How does a small protein grip a surface that is partly oily and partly polar? This site, on a TIGR04282 family arsenosugar biosynthesis glycosyltransferase from Alicyclobacillus, offers a strand edge with backbone groups to pair, aromatic rings to cover, and helices bearing amides and acids that cost energy to strip of water. All structures and binding effects here come from prediction, not measurement.

The target: MNTAVVMLSKSPIVDCCKTRLTGKLTQQQANGLQTALIEDIFGNILPENEYDLWVAAPTFESLNYFQRFTCRLLVQCGNDLGEKMKDLTDQLFSQGYGKVILIGSDMPLMTSGMLMDAIRHLDTCDCVIGPAADGGYYLIGMCRRIPEIFCGVDWSTDKVLRQTVQTLDSASLRHNQLPVHRDMDEWYDLVYYTSAEFAIPIPNTSRWLQQHCL

The starting 64-residue minibinder: MELVINYPVKDRKPEEVIEEVAKDAKEMVESNPNEKLLSIEGEIKEQMGRKYVVIEAEVEKDEN

Structure prediction before any mutation:
Amino acid sequence: MNTAVVMLSKSPIVDCCKTRLTGKLTQQQANGLQTALIEDIFGNILPENEYDLWVAAPTFESLNYFQRFTCRLLVQCGNDLGEKMKDLTDQLFSQGYGKVILIGSDMPLMTSGMLMDAIRHLDTCDCVIGPAADGGYYLIGMCRRIPEIFCGVDWSTDKVLRQTVQTLDSASLRHNQLPVHRDMDEWYDLVYYTSAEFAIPIPNTSRWLQQHCL
Amino acid sequence: MELVINYPVKDRKPEEVIEEVAKDAKEMVESNPNEKLLSIEGEIKEQMGRKYVVIEAEVEKDEN
């Protein structure tokens, strides 16, 4: 059964990344952090034969950066994050994928092992969620279209995971969760990642942190 | 290797969008000196009332 993994990401070359950090960083420095995150994530999820990797970026110009990786490309469409994710899953299921997994570009500990765990959960569940420490999720996967989970969600709040689970429960859809992980979005997150050691290699992110936060 | 790009049409004429995106995809490949464009095709697809362009290109890359 074919699986699509889609990373939603801005381009660190042409877009403005990590804007919540520009109170302490220049925009160029913040974009540099996004580059490091993307490189570490790709280093940990490629190469794999068990899924096709896609990148969904905001504009056609944003796609150019991602040519450097082995992946397929999409331009995001929608007025908010939910509409964008709904559109992505609509397109990919219609292309014949049996499973679609959406991930962000902000959690550098993402690995192919985590993606394989998500794929395995979808053999027995309708939806799998990787919960983020901030009340959102770093991963959401499904084995069929579930457009309702992208509707009525207060994006960018700590309510996102709860609202998503409530919709799944109300629709009597089976779901499981992966371990909790932390996105790198705010200064506190940078401090967390600077102060800890991880079994999963994040050399580009660690180098960036050493240069700009220590 | 294969380059695949999905691009939303939105409120524009599909024929204009496919021509524009195909041109931009060709330029994107040709701007990379390690890549050679072997073929490029485009088509218009519709899903749930929304139209999008799918560009598929065969690209030869140098691995040196």
């Amino acid at each position: 059964m074919n699986t699509a993994v889609v990373m939603l990401s801005k381009s660190p070359i042409v877009d403005c990344c990590k804007t919540r950090l520009t109170g302490k960083l220049t925009q160029q420095q913040a974009n540099g952090l996004q580059t490091a995150l993307i490189e570490d994530i790709f280093g940990n999820i490629l190469p794999e034969n068990e899924y096709d990797l896609w990148v969904a970026a905001p504009t056609f110009e944003s796609l150019n950066y991602f040519q450097r990786f082995t992946c397929r490309l999409l331009v995001q469409c929608g007025n908010d994050l939910g509409e964008k994710m709904k559109d992505l899953t609509d397109q990919l299921f219609s292309q014949g994928y049996g499973k679609v997994i959406l991930i962000g570009s902000d959690m550098p500990l993402m690995t192919s092992g985590m993606l394989m765990d998500a794929i395995r959960h979808l053999d027995t569940c309708d939806c799998v969620i990787g919960p983020a420490a901030d009340g959102g999720y770093y991963l959401i996967g499904m084995c069929r279209r579930i457009p309702e989970i992208f509707c009525g969600v207060d994006w960018s709040t700590d309510k996102v995971l709860r609202q998503t689970v409530q919709t799944l429960d109300s629709a009597s859809l089976r779901h499981n969760q992966l371990p909790v992980h932390r996105d790198m979005d705010e200064w506190y997150d940078l401090v967390y990642y600077t102060s800890a050691e991880f079994a999963i290699p994040i050399p580009n992110t660690s180098r960036w942190l050493q240069q700009h936060c220590l | 290797m294969e380059l695949v790009i999905n691009y939303p049409v939105k409120d524009r004429k599909p024929e204009e969008v496919i021509e524009e995106v195909a041109k931009d995809a060709k330029e994107m490949v040709e701007s990379n000196p390690n890549e050679k464009l072997l073929s490029i095709e485009g088509e218009i697809k519709e899903q749930m009332g929304r139209k999008y362009v799918v560009i598929e290109a065969e690209v030869e890359k140098d691995e040196n």

Each mutant is made from and compared with the template, the best design so far. Substituted residues always belong to the binder, and the partners they touch to the target.

Leu3, in the binder's first strand, only grazes target Leu73. Would you be able to tell me whether glutamine in its place damages the interface? Yes, predicted binding suffers badly, and no reliable complex emerges. So slight a contact hardly explains this; the leucine may support the binder's own fold.

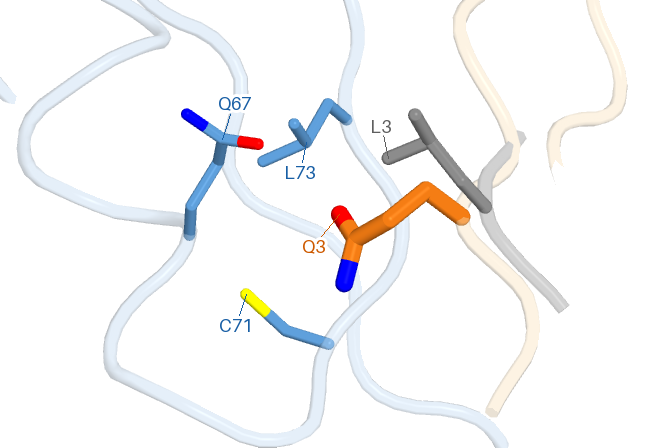
Glutamine in place of Leu3 near Gln67, Cys71 and Leu73, with the old side chain gray, the new one orange and target residues blue. Here and below, any dashes link polar atoms that lie close in one sampled model; the text counts only contacts that most of the models share.

What does leucine in place of Met28, a helix residue lying against target Phe60, Asn64 and Gln67, do to the strength of the complex? It is predicted to weaken it. Leucine reaches the same partners, but its branched shape perhaps fits them less well than flexible methionine.

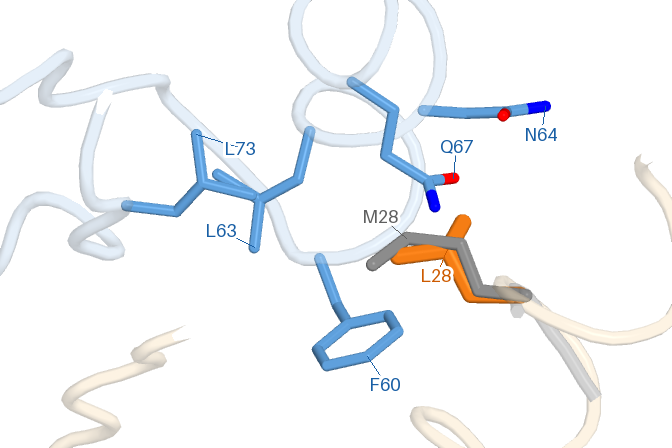
Leucine in place of Met28, with target Phe60, Asn64 and Gln67.

Val4 rests on target Trp54 and Arg72, Lys10 touches Cys77, and Glu35 hydrogen-bonds to Gln67. Can I order threonine, asparagine and lysine in their respective places without worrying about losing binding? No, binding likely drops. Threonine keeps valine's contacts, asparagine almost loses Cys77, and lysine bonds to the Gln67 backbone. No one substitution can be singled out.

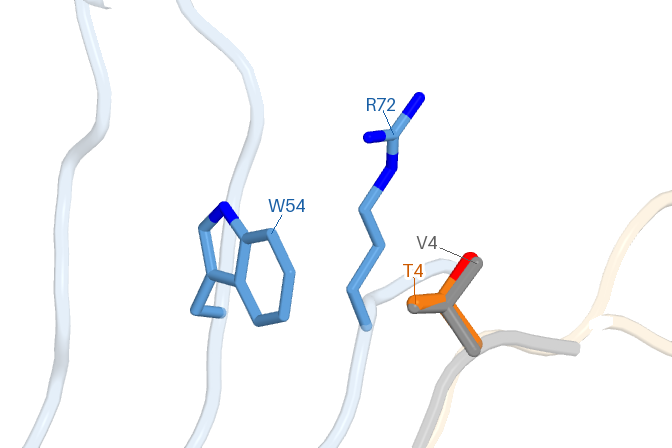
Threonine in place of Val4, with target Trp54 and Arg72.

Would you be able to tell me whether leucine in place of Val4 alone, against Trp54 and Arg72, harms the interface? Yes, binding likely suffers. Those contacts and the backbone pairing with target Leu73 persist, though binder Gln47 loses its hydrogen bond to target Ser94. Compact, strand-favoring valine may simply fit better.

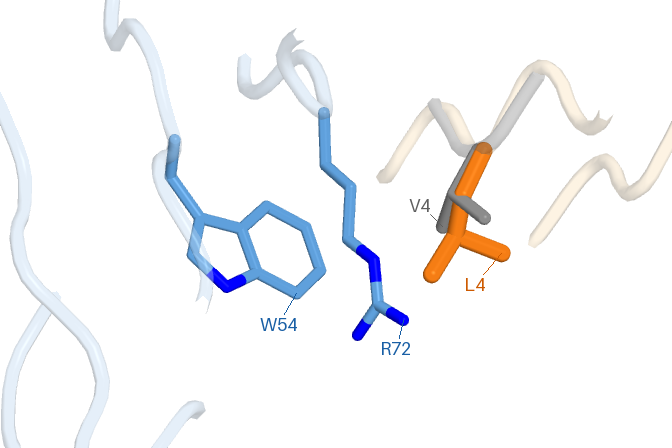
Leucine in place of Val4, with target Trp54 and Arg72.

What does asparagine in place of Val29, a helix residue just brushing target Gln67, do to the complex? It weakens it sharply in the prediction, leaving no dependable binding arrangement. Asparagine is polar and a poor helix former, so the damage may lie within the binder.

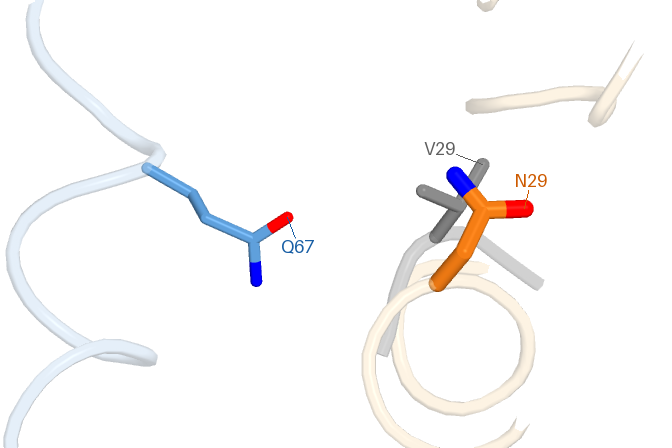
Asparagine in place of Val29, with target Gln67.

Can I safely order leucine in place of Pro8, which ends the first strand against target Val75 and Cys77? No, binding likely drops steeply, and the model cannot place the binder with confidence. Proline's compact ring may both fit here and hold the backbone in shape.

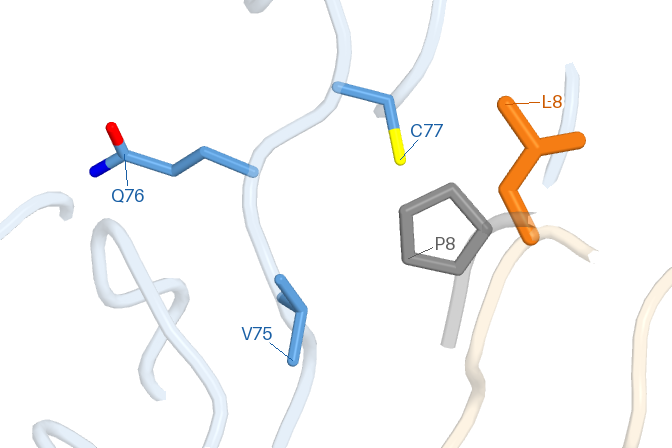
Leucine in place of Pro8, with target Val75 and Cys77.

Glu2 has no lasting partner, Ala25 skims target Phe60, and Asn6 pairs with the Leu73 and Val75 backbone, touches Leu74 and hydrogen-bonds to Gln91. Could you tell me whether asparagine in place of both Glu2 and Ala25, with serine in place of Asn6, damages the interface? Yes, severely: no convincing complex is predicted. Serine may fall short of Gln91, or asparagine may unsettle the helix.

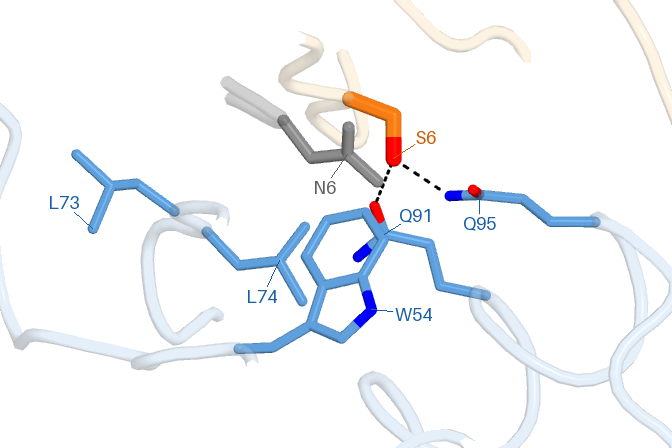
Serine in place of Asn6, with target Leu74 and Gln91.

What does histidine in place of Asn6, beside target Leu74 and Gln91, do on its own? It strengthens the predicted complex, and this mutant becomes the template. Histidine retains the old contacts, adds packing on Trp54 and hydrogen-bonds to Gln95. A ring with polar nitrogens plausibly suits a spot lined by both an aromatic and amides.

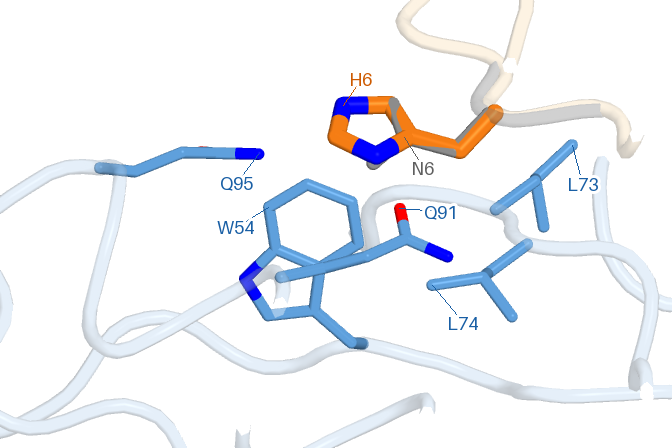
Histidine in place of Asn6, with target Trp54, Leu74, Gln91 and Gln95.

Leu3 grazes target Leu73, while Met48, in a loop, lies on Asp90 and Arg145. Can I order threonine in place of Leu3 and serine in place of Met48 without losing binding? No, binding likely falls a long way. Threonine still grazes Leu73; serine hydrogen-bonds to Asp90 but gives up the packing. Either loss of hydrophobic bulk could be responsible.

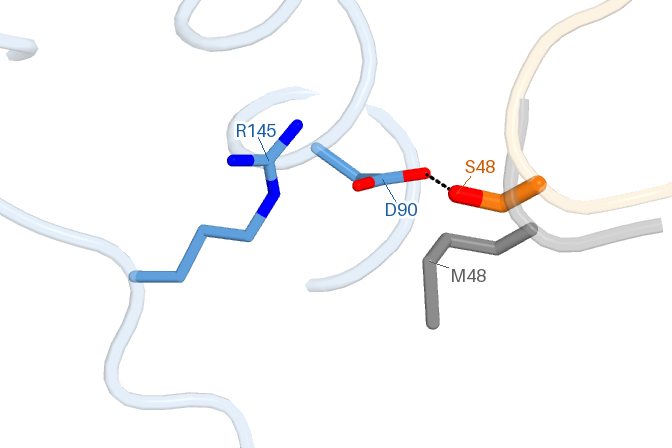
Serine in place of Met48, with target Asp90 and Arg145.

Ala25 and Glu35 lightly touch target Phe60 and Gln67 respectively, and Arg50 forms a salt bridge with Asp87. Would you be able to tell me whether glycine in place of Ala25, with lysine in place of the other two, hurts the interface? Yes, binding likely suffers. Lys50 keeps the bridge and Lys35 bonds to Gln67, but binder Met28 trades its packing on Gln67 for a backbone hydrogen bond. Glycine may loosen the helix, though it is not tested alone.

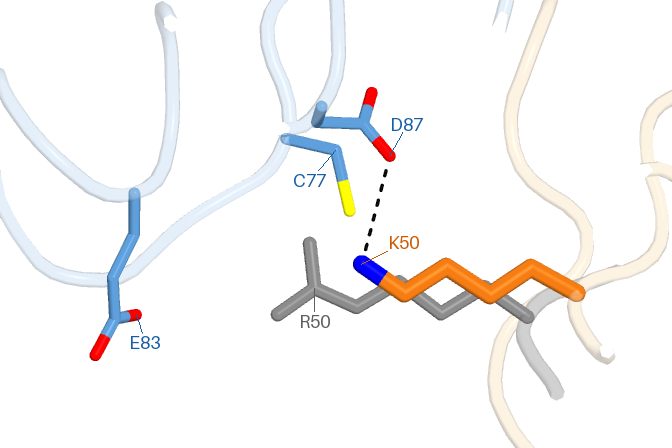
Lysine in place of Arg50, with target Glu83 and Asp87.

Val4 and His6 flank target Trp54, and Met28 covers Phe60. What do aspartate in place of Val4, leucine in place of His6 and asparagine in place of Met28 do to the complex? They are predicted to weaken it greatly, with no trustworthy docking. Two oily contacts turn polar and a hydrogen-bonding side chain disappears, any of which could matter.

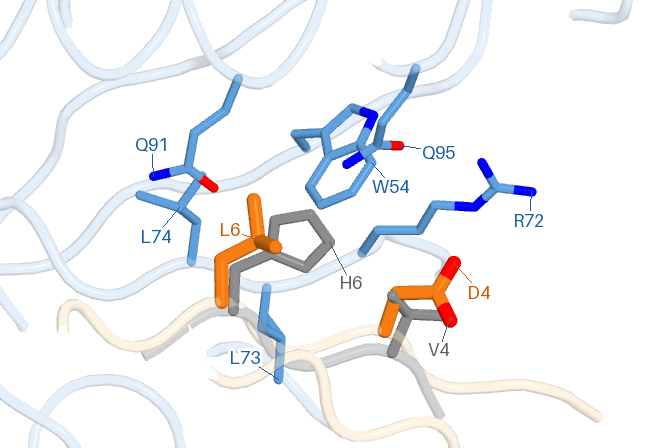
Leucine in place of His6 and aspartate in place of Val4, laid onto the earlier design's pose near target Trp54, Arg72 and Gln91.

Glu35 brushes target Gln67, Gln47 sits against Asp90 and Ser94, and Arg50 pairs with Asp87. Can I order glutamine, valine and lysine in their respective places without worry? Yes, predicted binding improves, and all three enter the template. Each keeps its partners, while binder Tyr52 gains packing and a hydrogen bond with Asp87. Valine may steady the second strand, but the credit belongs to the set.

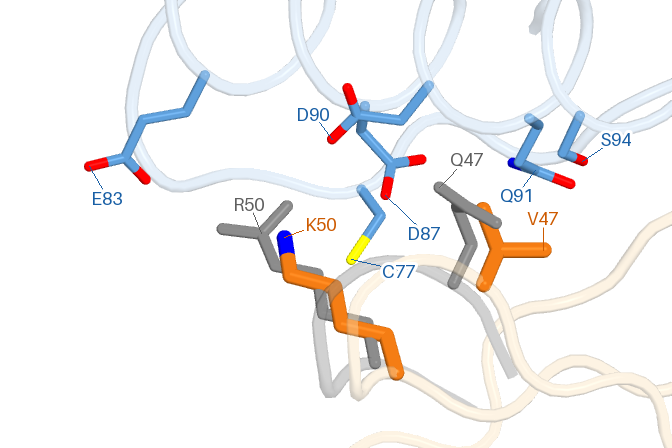
Valine in place of Gln47 and lysine in place of Arg50, with target Asp87, Asp90 and Ser94.

His6 now touches target Trp54 and Leu74 and hydrogen-bonds to Gln91. Could you tell me whether glutamine in its place damages the interface? Yes, binding likely suffers. Glutamine keeps these partners and even bonds to Gln95, so contacts do not explain the loss; its greater flexibility might.

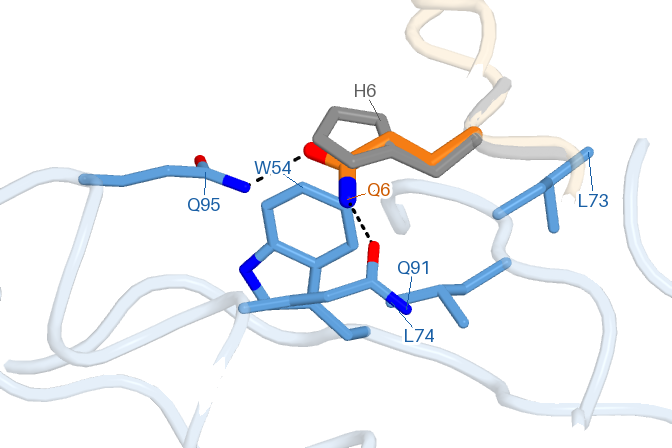
Glutamine in place of His6, with target Trp54, Gln91 and Gln95.

Val4 rests on target Trp54 and Arg72, Met28 spans Phe60, Leu63, Asn64 and Gln67, and Tyr52 meets Asp87 and Gln91. What do leucine, threonine and asparagine in their respective places do to the complex? Predicted binding collapses, with no credible arrangement left. Leu4 is already unfavorable alone, and shrinking two large side chains probably compounds the loss.

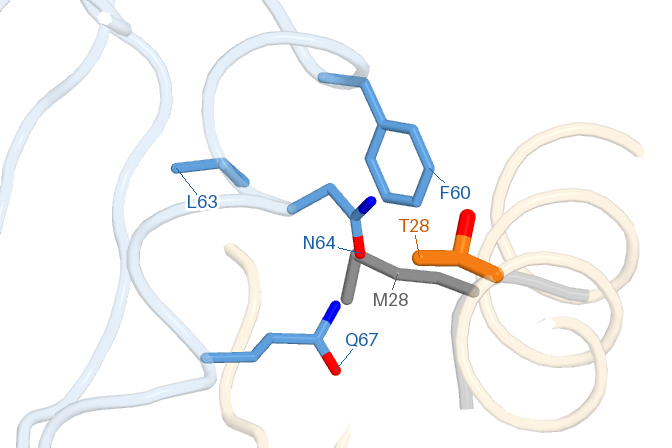
Threonine in place of Met28, with target Phe60, Leu63, Asn64 and Gln67.

Can I order asparagine in place of His6, next to target Trp54 and Gln91, plus glycine in place of Ala57, which has no regular partner, without losing binding? Yes, predicted binding holds about steady, and the template stays. Asparagine keeps histidine's contacts and bonds to Gln95, while binder Glu2 gains a salt bridge with target Arg72. Histidine's advantage may depend on its surroundings, or glycine may offset its loss.

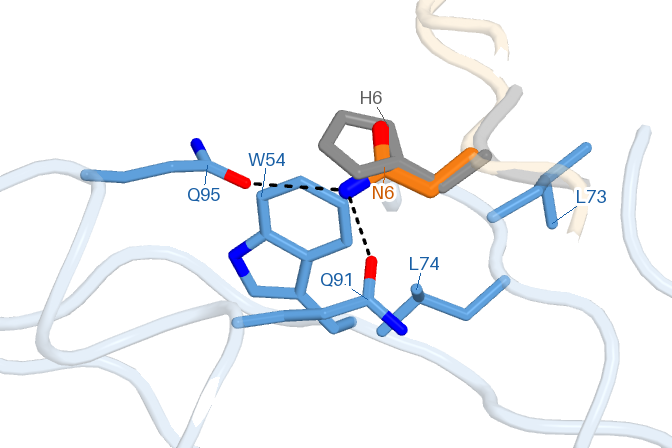
Asparagine in place of His6, with target Trp54, Gln91 and Gln95.

Would you be able to tell me whether leucine in place of Met48, on target Asp90 and Arg145, together with glycine in place of the noncontacting Ala57, damages the interface? No, it likely benefits binding, and both join the template. Leucine keeps methionine's partners, perhaps covering them with less flexibility to lose. Binder Glu2, His6 and Met28 gain polar links to target Arg72, Gln95 and Gln67 respectively. Neither substitution is tested alone.

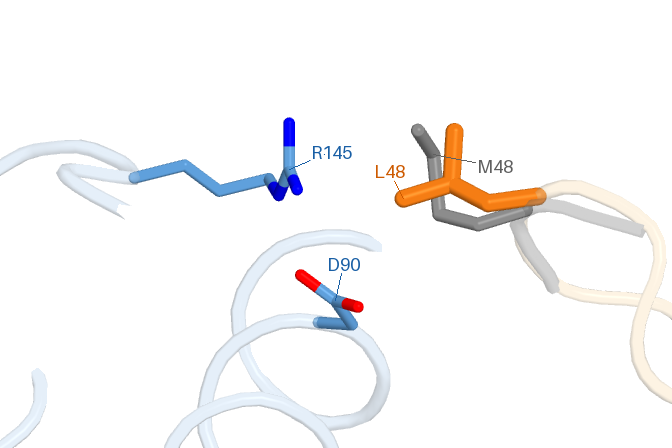
Leucine in place of Met48, with target Asp90 and Arg145.

Asp24 touches target Phe60, and Met28 stretches from there to Gln67. What do phenylalanine in place of Asp24 and serine in place of Met28 do to the complex? They weaken it greatly in the prediction. Phenylalanine reaches Phe60, Leu63 and Asn64, but serine makes only a hydrogen bond to Asn64, and binder Ile5 and Lys10 lose Phe60 and Cys77 respectively. The ring apparently cannot replace methionine's packing, and may itself shift the binder.

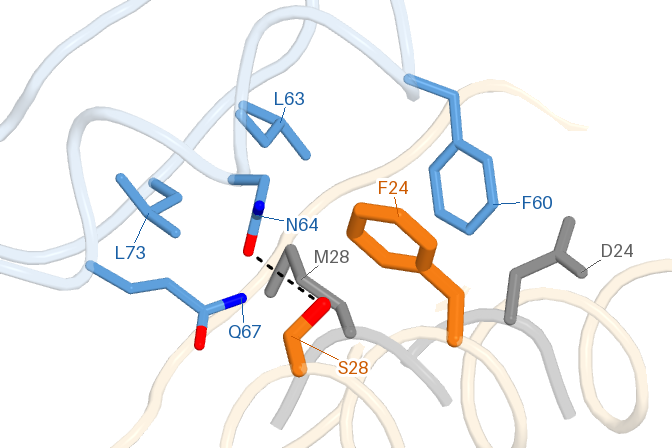
Serine in place of Met28 and phenylalanine in place of Asp24, with target Phe60, Leu63, Asn64 and Gln67.

The best design carries His6, Gln35, Val47, Leu48, Lys50 and Gly57, and is predicted to bind far better than the start, with a confidently modelled interface: MELVIHYPVKDRKPEEVIEEVAKDAKEMVESNPNQKLLSIEGEIKEVLGKKYVVIEGEVEKDEN

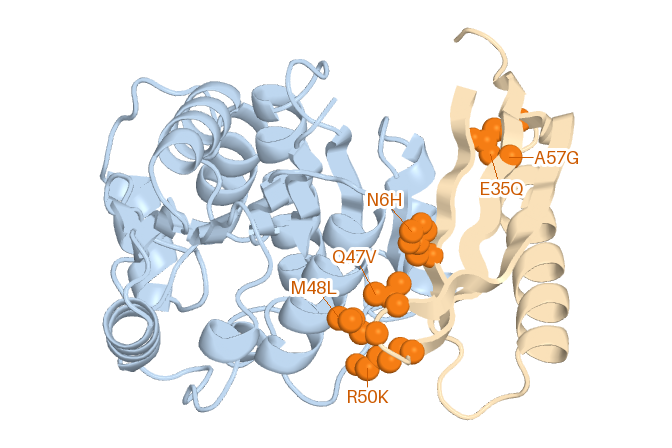
The final complex, with the target pale blue, the binder pale orange and side chains that differ from the start as orange spheres.

What does this target want from a binder? The predictions favor a strand paired with the backbone of target Leu73 and Val75, carrying compact Val4 against Trp54 and Arg72, Pro8 against Val75 and Cys77, and histidine at position 6 toward Gln91 and Gln95, though asparagine can serve. Binder Ile5, Tyr7, Val21 and Asp24 surround target Phe60, with long, flexible Met28 extending the cover to Gln67. Along the target's acidic helix, they favor Val47 and Leu48 over Asp90, with positively charged Lys50 and hydrogen-bonding Tyr52 at Asp87.

They disfavor leucine at binder positions 4, 8 and 28, glutamine at 6, and combinations that trade hydrophobic packing for small polar groups. They also warn against making Leu3 or Val29 polar, however little these touch the target.